# A minibinder interface with a GbsR/MarR family regulator

The target was a GbsR/MarR family transcriptional regulator from Micromonosporaceae, possibly a single domain of it. Its site was largely helical, combining aliphatic and aromatic side chains with several arginines.

Target sequence: MIQSGFPRMTARVLVSLFVSDGGSLTAAELVDRLRVSPASISKSIAFLERIGFVARRREPGQRRDRYAVDDGLWYRAWSLRVHVFRTWADAATHGAAVLGPDTPAGDRLQLMGEFFGLVCRDVERITAEWQAFLSTRGLPPQPDAPTAVAEPVR

Starting binder: SRRKKIIEELIRQLEKGFKLMDELQKKKEKNGKKLSDEEKELFEFLMQDITFYIIFVLIKLVIAIARNQ

Here is the predicted structure of the unmutated complex.
């Protein structure tokens, strides 16, 4: 490697956090493990927090923040993708109506809308089953990602 | 070892994912006032796909690390 860049450092930080025995590390522990500057660690942590991969924790009685992979990461990513499938189904169905079902393009959009409509129903059912499973295990529900990205403009 | 090589390759894949995410965020910030609504939607969609890619690589990496022990 000609140089150690920000993306590589960020990958090393994420891996270190994910495999840590305690599930979290302080910034100082990351500096010690990776043998890099505190500024580099701080920069990578801030980036990972911003994109939702790392969460900061301050335990009662603790003076230093600890960092861990965000337990909700994969579910929030999933919830955004589920919303995208609904958006696709709606757009295809609308386009089919605009172009008319008796046109080749309208027919193509009709079929696409039917397919993604089926996908959405199954995905929503599976998502509901997952939340029910968490409840039977006494676990709190996982929050969906904010839907501002996928909300209609008007 | 073979498992060490697999782990190193998966770390490289994470590196690529983070590089793409960083580049998209910098472009979005640099052009924030100039981005059309359509461009903002595109960046957000791409960042979602990169997020899923990184999660997939992370899963494979965790498995590879566990098997190396």
């Amino acid at each position: 490697m000609i140089q150690s860049g920000f993306p590589r450092m960020t990958a090393r930080v994420l891996v270190s956090l994910f495999v840590s025995d305690g599930g979290s590390l302080t910034a100082a522990e990351l500096v010690d493990r990776l043998r890099v500057s505190p500024a580099s660690i701080s920069k990578s942590i801030a980036f990972l927090e911003r994109i939702g991969f790392v969460a900061r924790r301050r335990e009662p009685g603790q003076r230093r923040d600890r960092y861990a992979v965000d337990d909700g990461l994969w579910y929030r990513a999933w919830s955004l993708r589920v919303h995208v499938f609904r958006t696709w189904a709606d757009a295809a169905t609308h386009g089919a109506a605009v172009l008319g079902p008796d046109t080749p393009a309208g027919d193509r959009l009709q079929l696409m809308g039917e397919f993604f409509g089926l996908v959405c129903r199954d995905v929503e059912r599976i998502t509901a089953e997952w939340q029910a499973f968490l409840s039977t295990r006494g676990l709190p529900p996982q929050p969906d990602a904010p839907t501002a990205v996928a909300e209609p403009v008007r | 070892s073979r498992r060490k090589k697999i782990i190193e390759e998966l770390i490289r894949q994470l590196e690529k994912g983070f590089k793409l995410m960083d580049e998209l965020q910098k472009k979005k910030e640099k052009n924030g006032k100039k981005l059309s609504d359509e461009e903002k939607e595109l960046f957000e969609f791409l960042m979602q796909d990169i997020t899923f890619y990184i999660i997939f690589v992370l899963i494979k990496l965790v498995i590879a690390i566990a098997r190396n022990q």

All structures and binding effects described here were computed, not measured. Each variant of the two-helix binder was made from, and compared with, the best design so far, and only improvements were carried forward. Replaced residues belong to the binder, and their contact partners to the target.

## The hydrophobic face and the target's N-terminal helix

The first variant combined Q25->Y, I54->T, I55->E and I65->L. I54 had rested on target F53 and I55 on L73 and W74, while the other two made only glancing contacts. Predicted affinity declined. The binder shifted, and E55 hydrogen-bonded to the backbone of target A77 but lost W74. Polar groups probably suited this hydrophobic patch poorly.

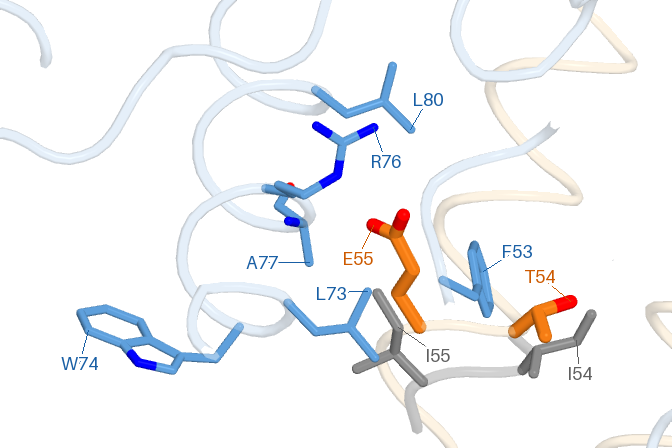
I55->E and I54->T near target F53, L73, W74 and A77, with old side chains gray, new ones orange and target residues blue. Each close-up shows one of several predicted models, with close polar atoms joined by dashes; the description keeps to bonds found in a majority of the models.

L14->I altered a binder residue lying against target A11. Following this replacement, the binder was predicted to bind about as strongly as before, and leucine stayed. Isoleucine also met A11, suggesting that either isomer could cover this small side chain.

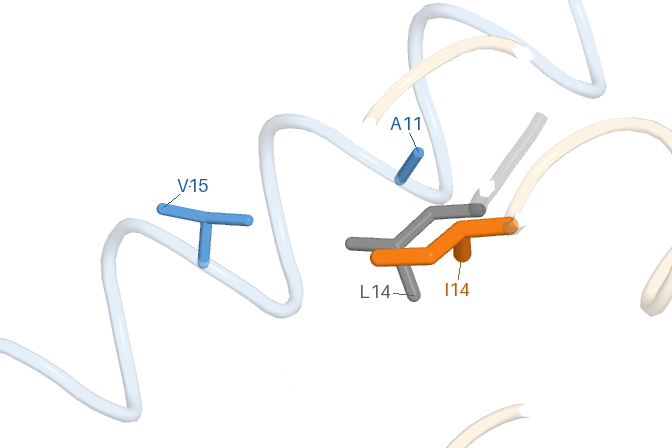
Binder L14->I beside target A11 and V15.

Next came E15->Y, E44->H, F45->T and L58->I. E15 had formed a salt bridge with target R8, F45 had touched V84 and W88, and L58 had met L14 and F18; E44 had no steady partner. In the model, this variant plausibly bound worse. I58 kept its partners, but Y15 retained only P7 and T45 merely grazed R81. The lost charge pair may have contributed.

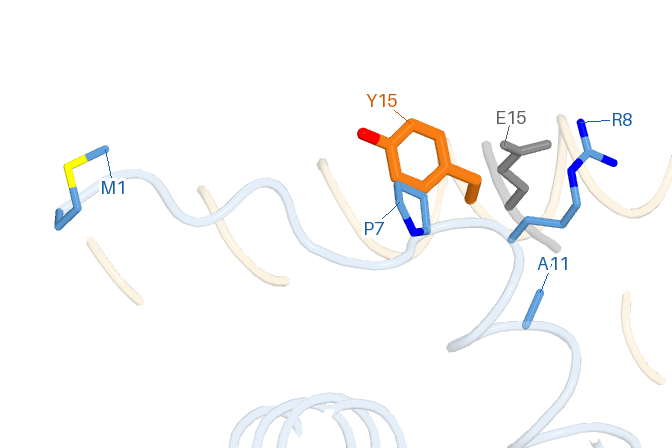
E15->Y beside target P7 and R8.

I11->M replaced a residue that had only brushed target R8 and A11. The predicted effect was favorable, and M11 was carried forward. Methionine settled against target A11 and R12, probably because its longer, unbranched chain could reach further.

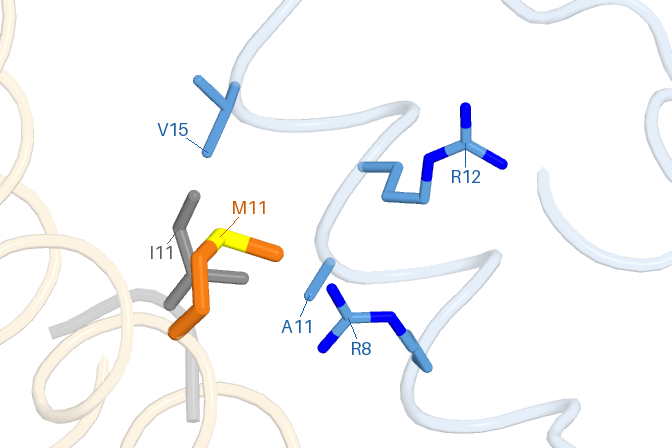
I11->M among target R8, A11, R12 and V15.

## Around target L14, F18 and F47

E15->K, D22->S, D37->E and L58->Y were introduced together. E15 had paired with target R8, D22 had touched F6 and F47, and L58 had lain against L14 and F18; D37 lacked a steady contact. Predicted affinity fell steeply. The binder could not be placed reliably, so repulsion from R8 and crowding by tyrosine remained conjectures.

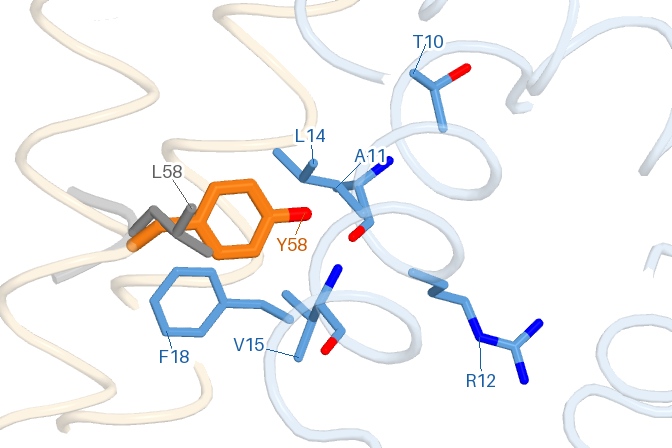
L58->Y, overlaid on the earlier pose, near target L14, V15 and F18.

F45->N and V62->P changed residues that had contacted, respectively, target R81, V84 and W88, and target F18. Following these replacements, the binder was expected to bind far more weakly. No dependable arrangement emerged. Proline, which lacks a backbone amide hydrogen, may have disrupted the second helix, although its effect was not isolated.

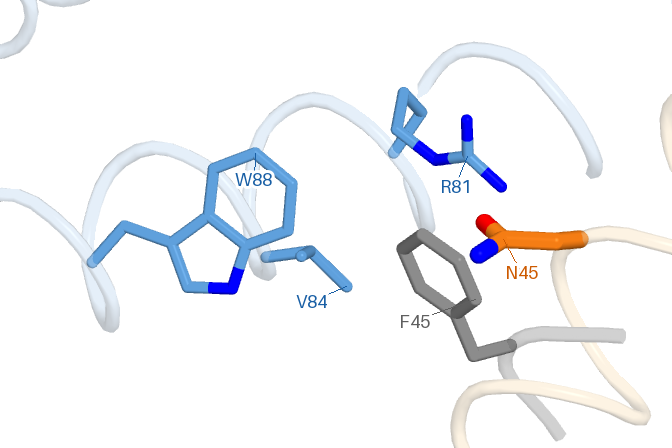
F45->N, overlaid on the earlier pose, near target R81, V84 and W88.

L58->E alone put a carboxylate where leucine had met target L14 and F18. With it in place, modelled binding was much worse. The complex's geometry was uncertain, but burying a charge against hydrophobic side chains was a likely cost.

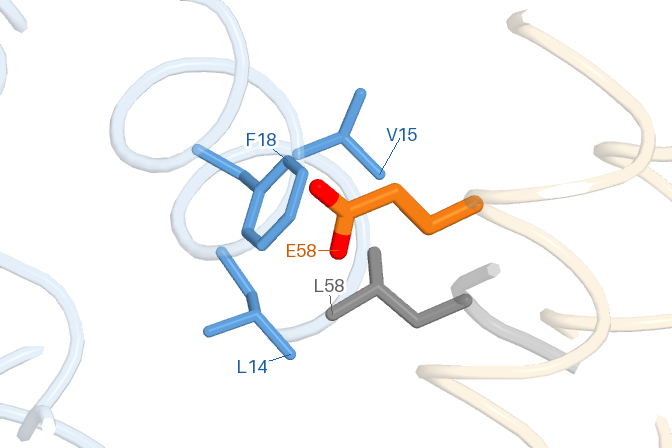
L58->E, overlaid on the earlier pose, near target L14, V15 and F18.

Another variant carried K19->L, M21->L, E29->V and V62->K. K19 had touched target P7, M21 had spanned F47, I51 and F53, E29 had grazed R50, and V62 had met F18. The prediction was strongly unfavorable. L21 kept only F53, and K62 lay against target F18. Reduced packing and a charge on a nonpolar surface could both have mattered.

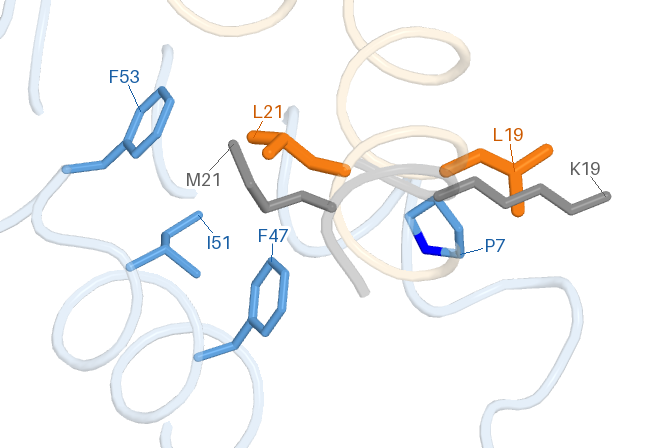
M21->L and K19->L near target P7, F47, I51 and F53.

F18->L, Q48->G, D49->E and F52->L followed. Binder F18 had reached broadly across target residues including T10, A11, L14 and I51. Q48 had touched L80, D49 had paired with R81, and F52 had covered A77, W78 and R81. Predicted affinity improved, and all four replacements were retained. L18 kept T10 and A11, L52 kept A77, and E49 preserved the salt bridge. The shrinking contacts did not explain the gain, though smaller side chains may have eased the fit.

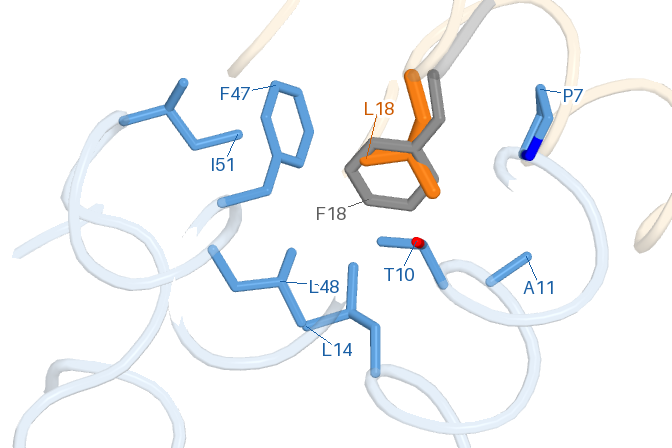
Binder F18->L among target T10, A11, L14, F47 and I51.

K19->L, F45->I, L52->I and I54->L altered a light contact with target P7 and firmer ones with V84, A77 and F53, respectively. The resulting binder was predicted to bind more weakly. All those partners remained, and I52 added R81, so the contacts offered no clear cause.

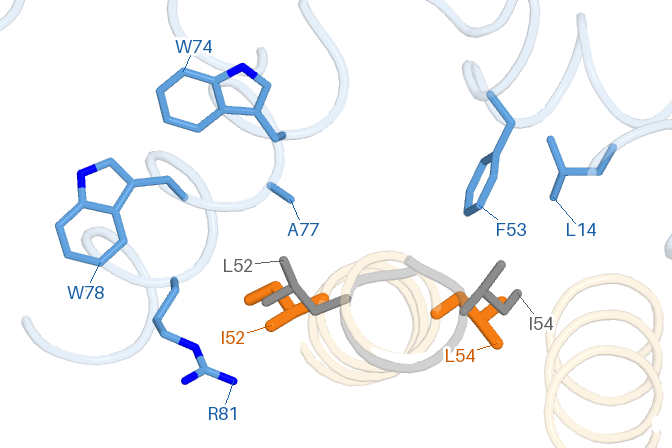
L52->I and I54->L near target F53, W74, A77 and R81.

L58->W enlarged the side chain nestled against target L14, V15 and F18. With tryptophan in place, the binder was expected to bind far worse. No trustworthy placement was found; the indole was probably too bulky for the space leucine had occupied.

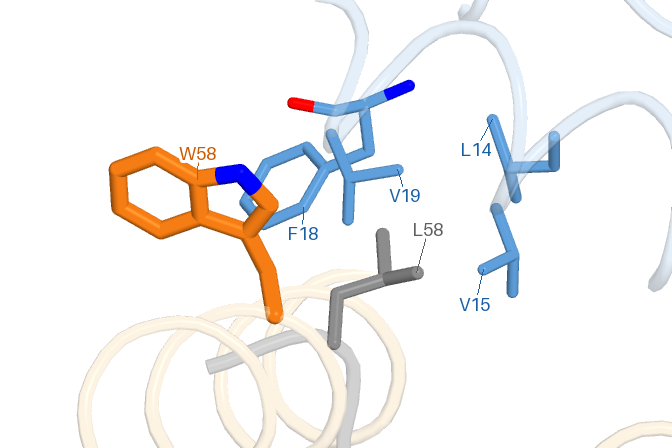
L58->W, overlaid on the earlier pose, near target L14, V15, F18 and V19.

## The arginines and their neighbors

D22->G and K26->D replaced two residues touching target M1, of which D22 had also met F47. The computed effect was favorable, and both were kept. D26 formed a salt bridge with target R50, while binder L18 gained F47. The new charge pair, the room left by glycine, or both may have helped.

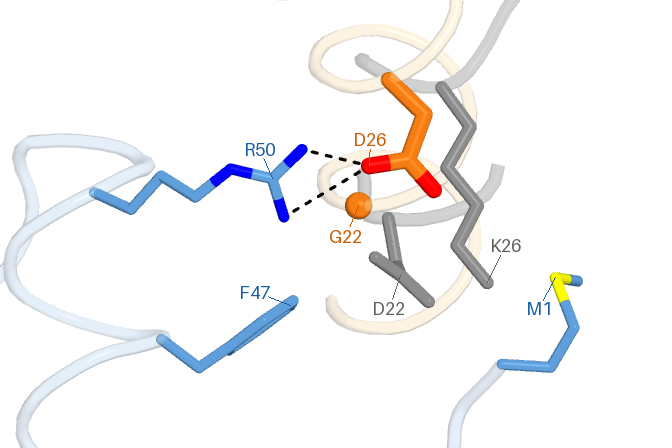
D22->G and K26->D near target M1, F47 and R50.

E15->Q and E49->V neutralized the partners of target R8 and R81. Predicted affinity declined from the best design so far. Q15 still lay against P7 and R8, and V49 scarcely reached R81. Both salt bridges were gone, suggesting that charge mattered at one or both positions.

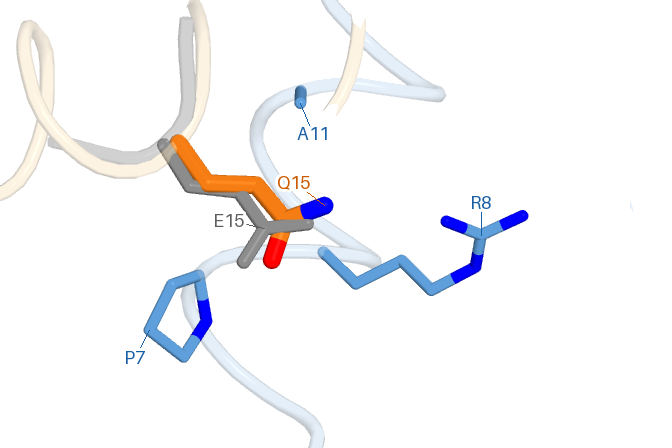
E15->Q beside target P7, R8 and A11.

K19->E reversed the charge of a residue without a steady partner. Afterwards, the binder was predicted to bind about as strongly as before, and the variant was set aside. E19 reached target P7, which offered no complementary charge.

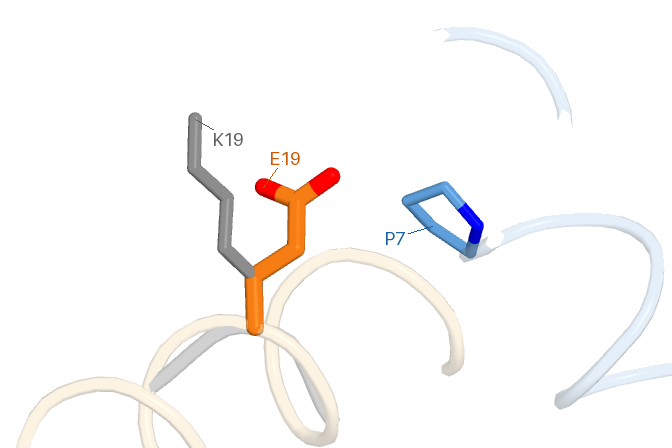
K19->E beside target P7.

K19->E then reappeared with G17->A, E44->D and V62->A. G17 and K19 had lacked steady contacts, whereas E44 had touched target L80 and V62 had touched F18. In the model, this binder plausibly bound better, and all four were adopted. D44 and A62 kept those partners, E19 met P7, and binder F45 gained R81. A17 made no steady contact but may have stabilized its helix, as alanine generally does relative to glycine.

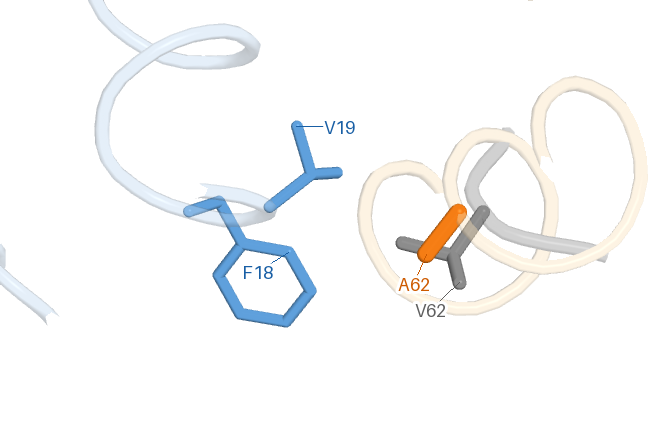
V62->A beside target F18 and V19.

## The surface from target F53 to V84

R12->E, M21->L, N31->R and F45->S came together. Binder R12 and N31 had no steady partners, M21 had met target I51 and F53, and F45 had met R81 and V84. Essentially no effect was predicted, and none was retained. L21 preserved both contacts, while E12 and S45 only skimmed R8 and V84, respectively. The ring at position 45 thus seemed dispensable, unless the other changes compensated.

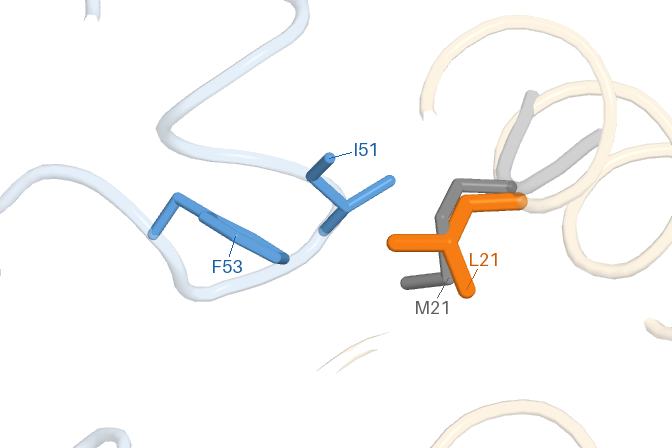
M21->L beside target I51 and F53.

A further variant joined E19->I, E29->W, T51->I and I55->M. E19 had touched target P7, E29 had paired with R50, T51 had met F53, L73 and A77, and I55 had covered L73 and W74. Computed affinity declined. Binder positions 19 and 51 kept their partners, but W29 lost the salt bridge and M55 only brushed target F18 and W74. Either loss might have been responsible.

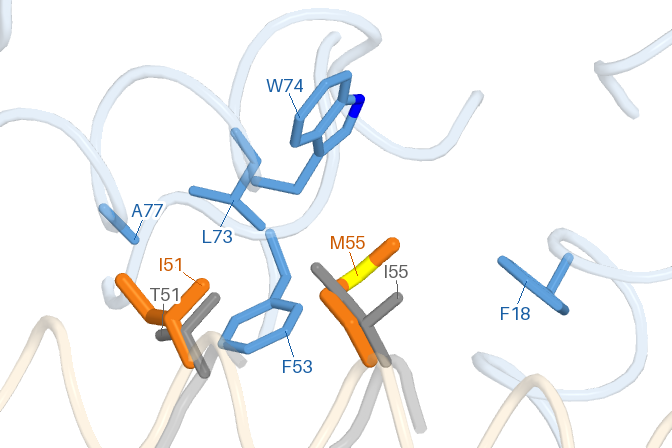
T51->I and I55->M near target F18, F53, L73, W74 and A77.

E49->R, L52->I, I54->V and L58->I all lay on the second helix. E49 had paired with target R81, L52 had touched W74 and A77, I54 had met F53, and L58 had contacted L14, V15 and F18. Following these replacements, predicted binding was far weaker. R49 sat near R81, probably repelling it, and I58 lost V15. The added beta-branching may also have strained the helix.

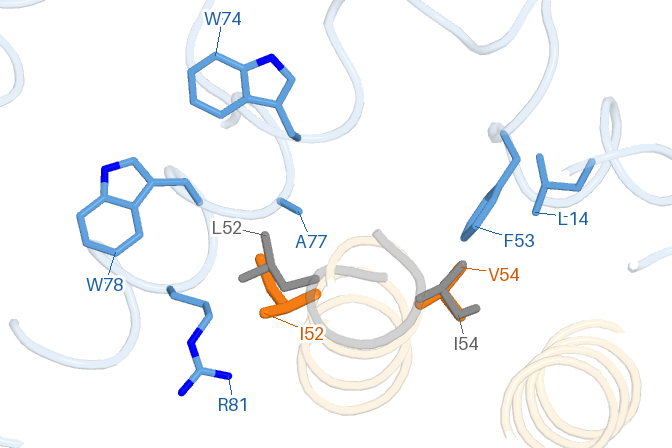
L52->I and I54->V near target F53, W74, A77 and R81.

## The interface as a whole

The best design overall carried I11->M, G17->A, F18->L, K19->E, D22->G, K26->D, E44->D, Q48->G, D49->E, F52->L and V62->A, and was predicted to bind far better than the start, with a confidently modelled interface.

Final binder: SRRKKIIEELMRQLEKALELMGELQDKKEKNGKKLSDEEKELFDFLMGEITLYIIFVLIKLAIAIARNQ

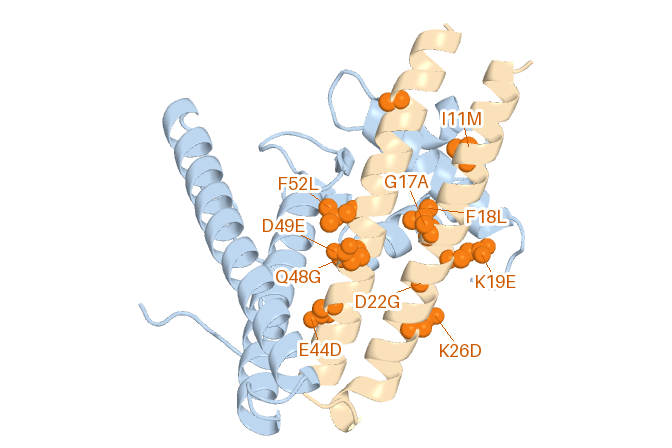
The final complex, with the target pale blue, the binder pale orange and side chains differing from the start as orange spheres.

The predictions favored a hydrophobic center of moderately sized side chains. Single replacements supported methionine at binder position 11, against target A11 and R12, and leucine at 58, against target L14, V15 and F18. Combined replacements pointed less directly to leucine at 18 and 52, isoleucine at 54 and 55, and alanine at 62. Around this center, the models preferred acidic binder residues facing target arginines: E15 with R8, D26 and E29 with R50, and E49 with R81. They disfavored a carboxylate or a large ring at 58 and, in combined variants, polar residues at 54 and 55, proline or lysine at 62, and positive charges facing target R8 or R81.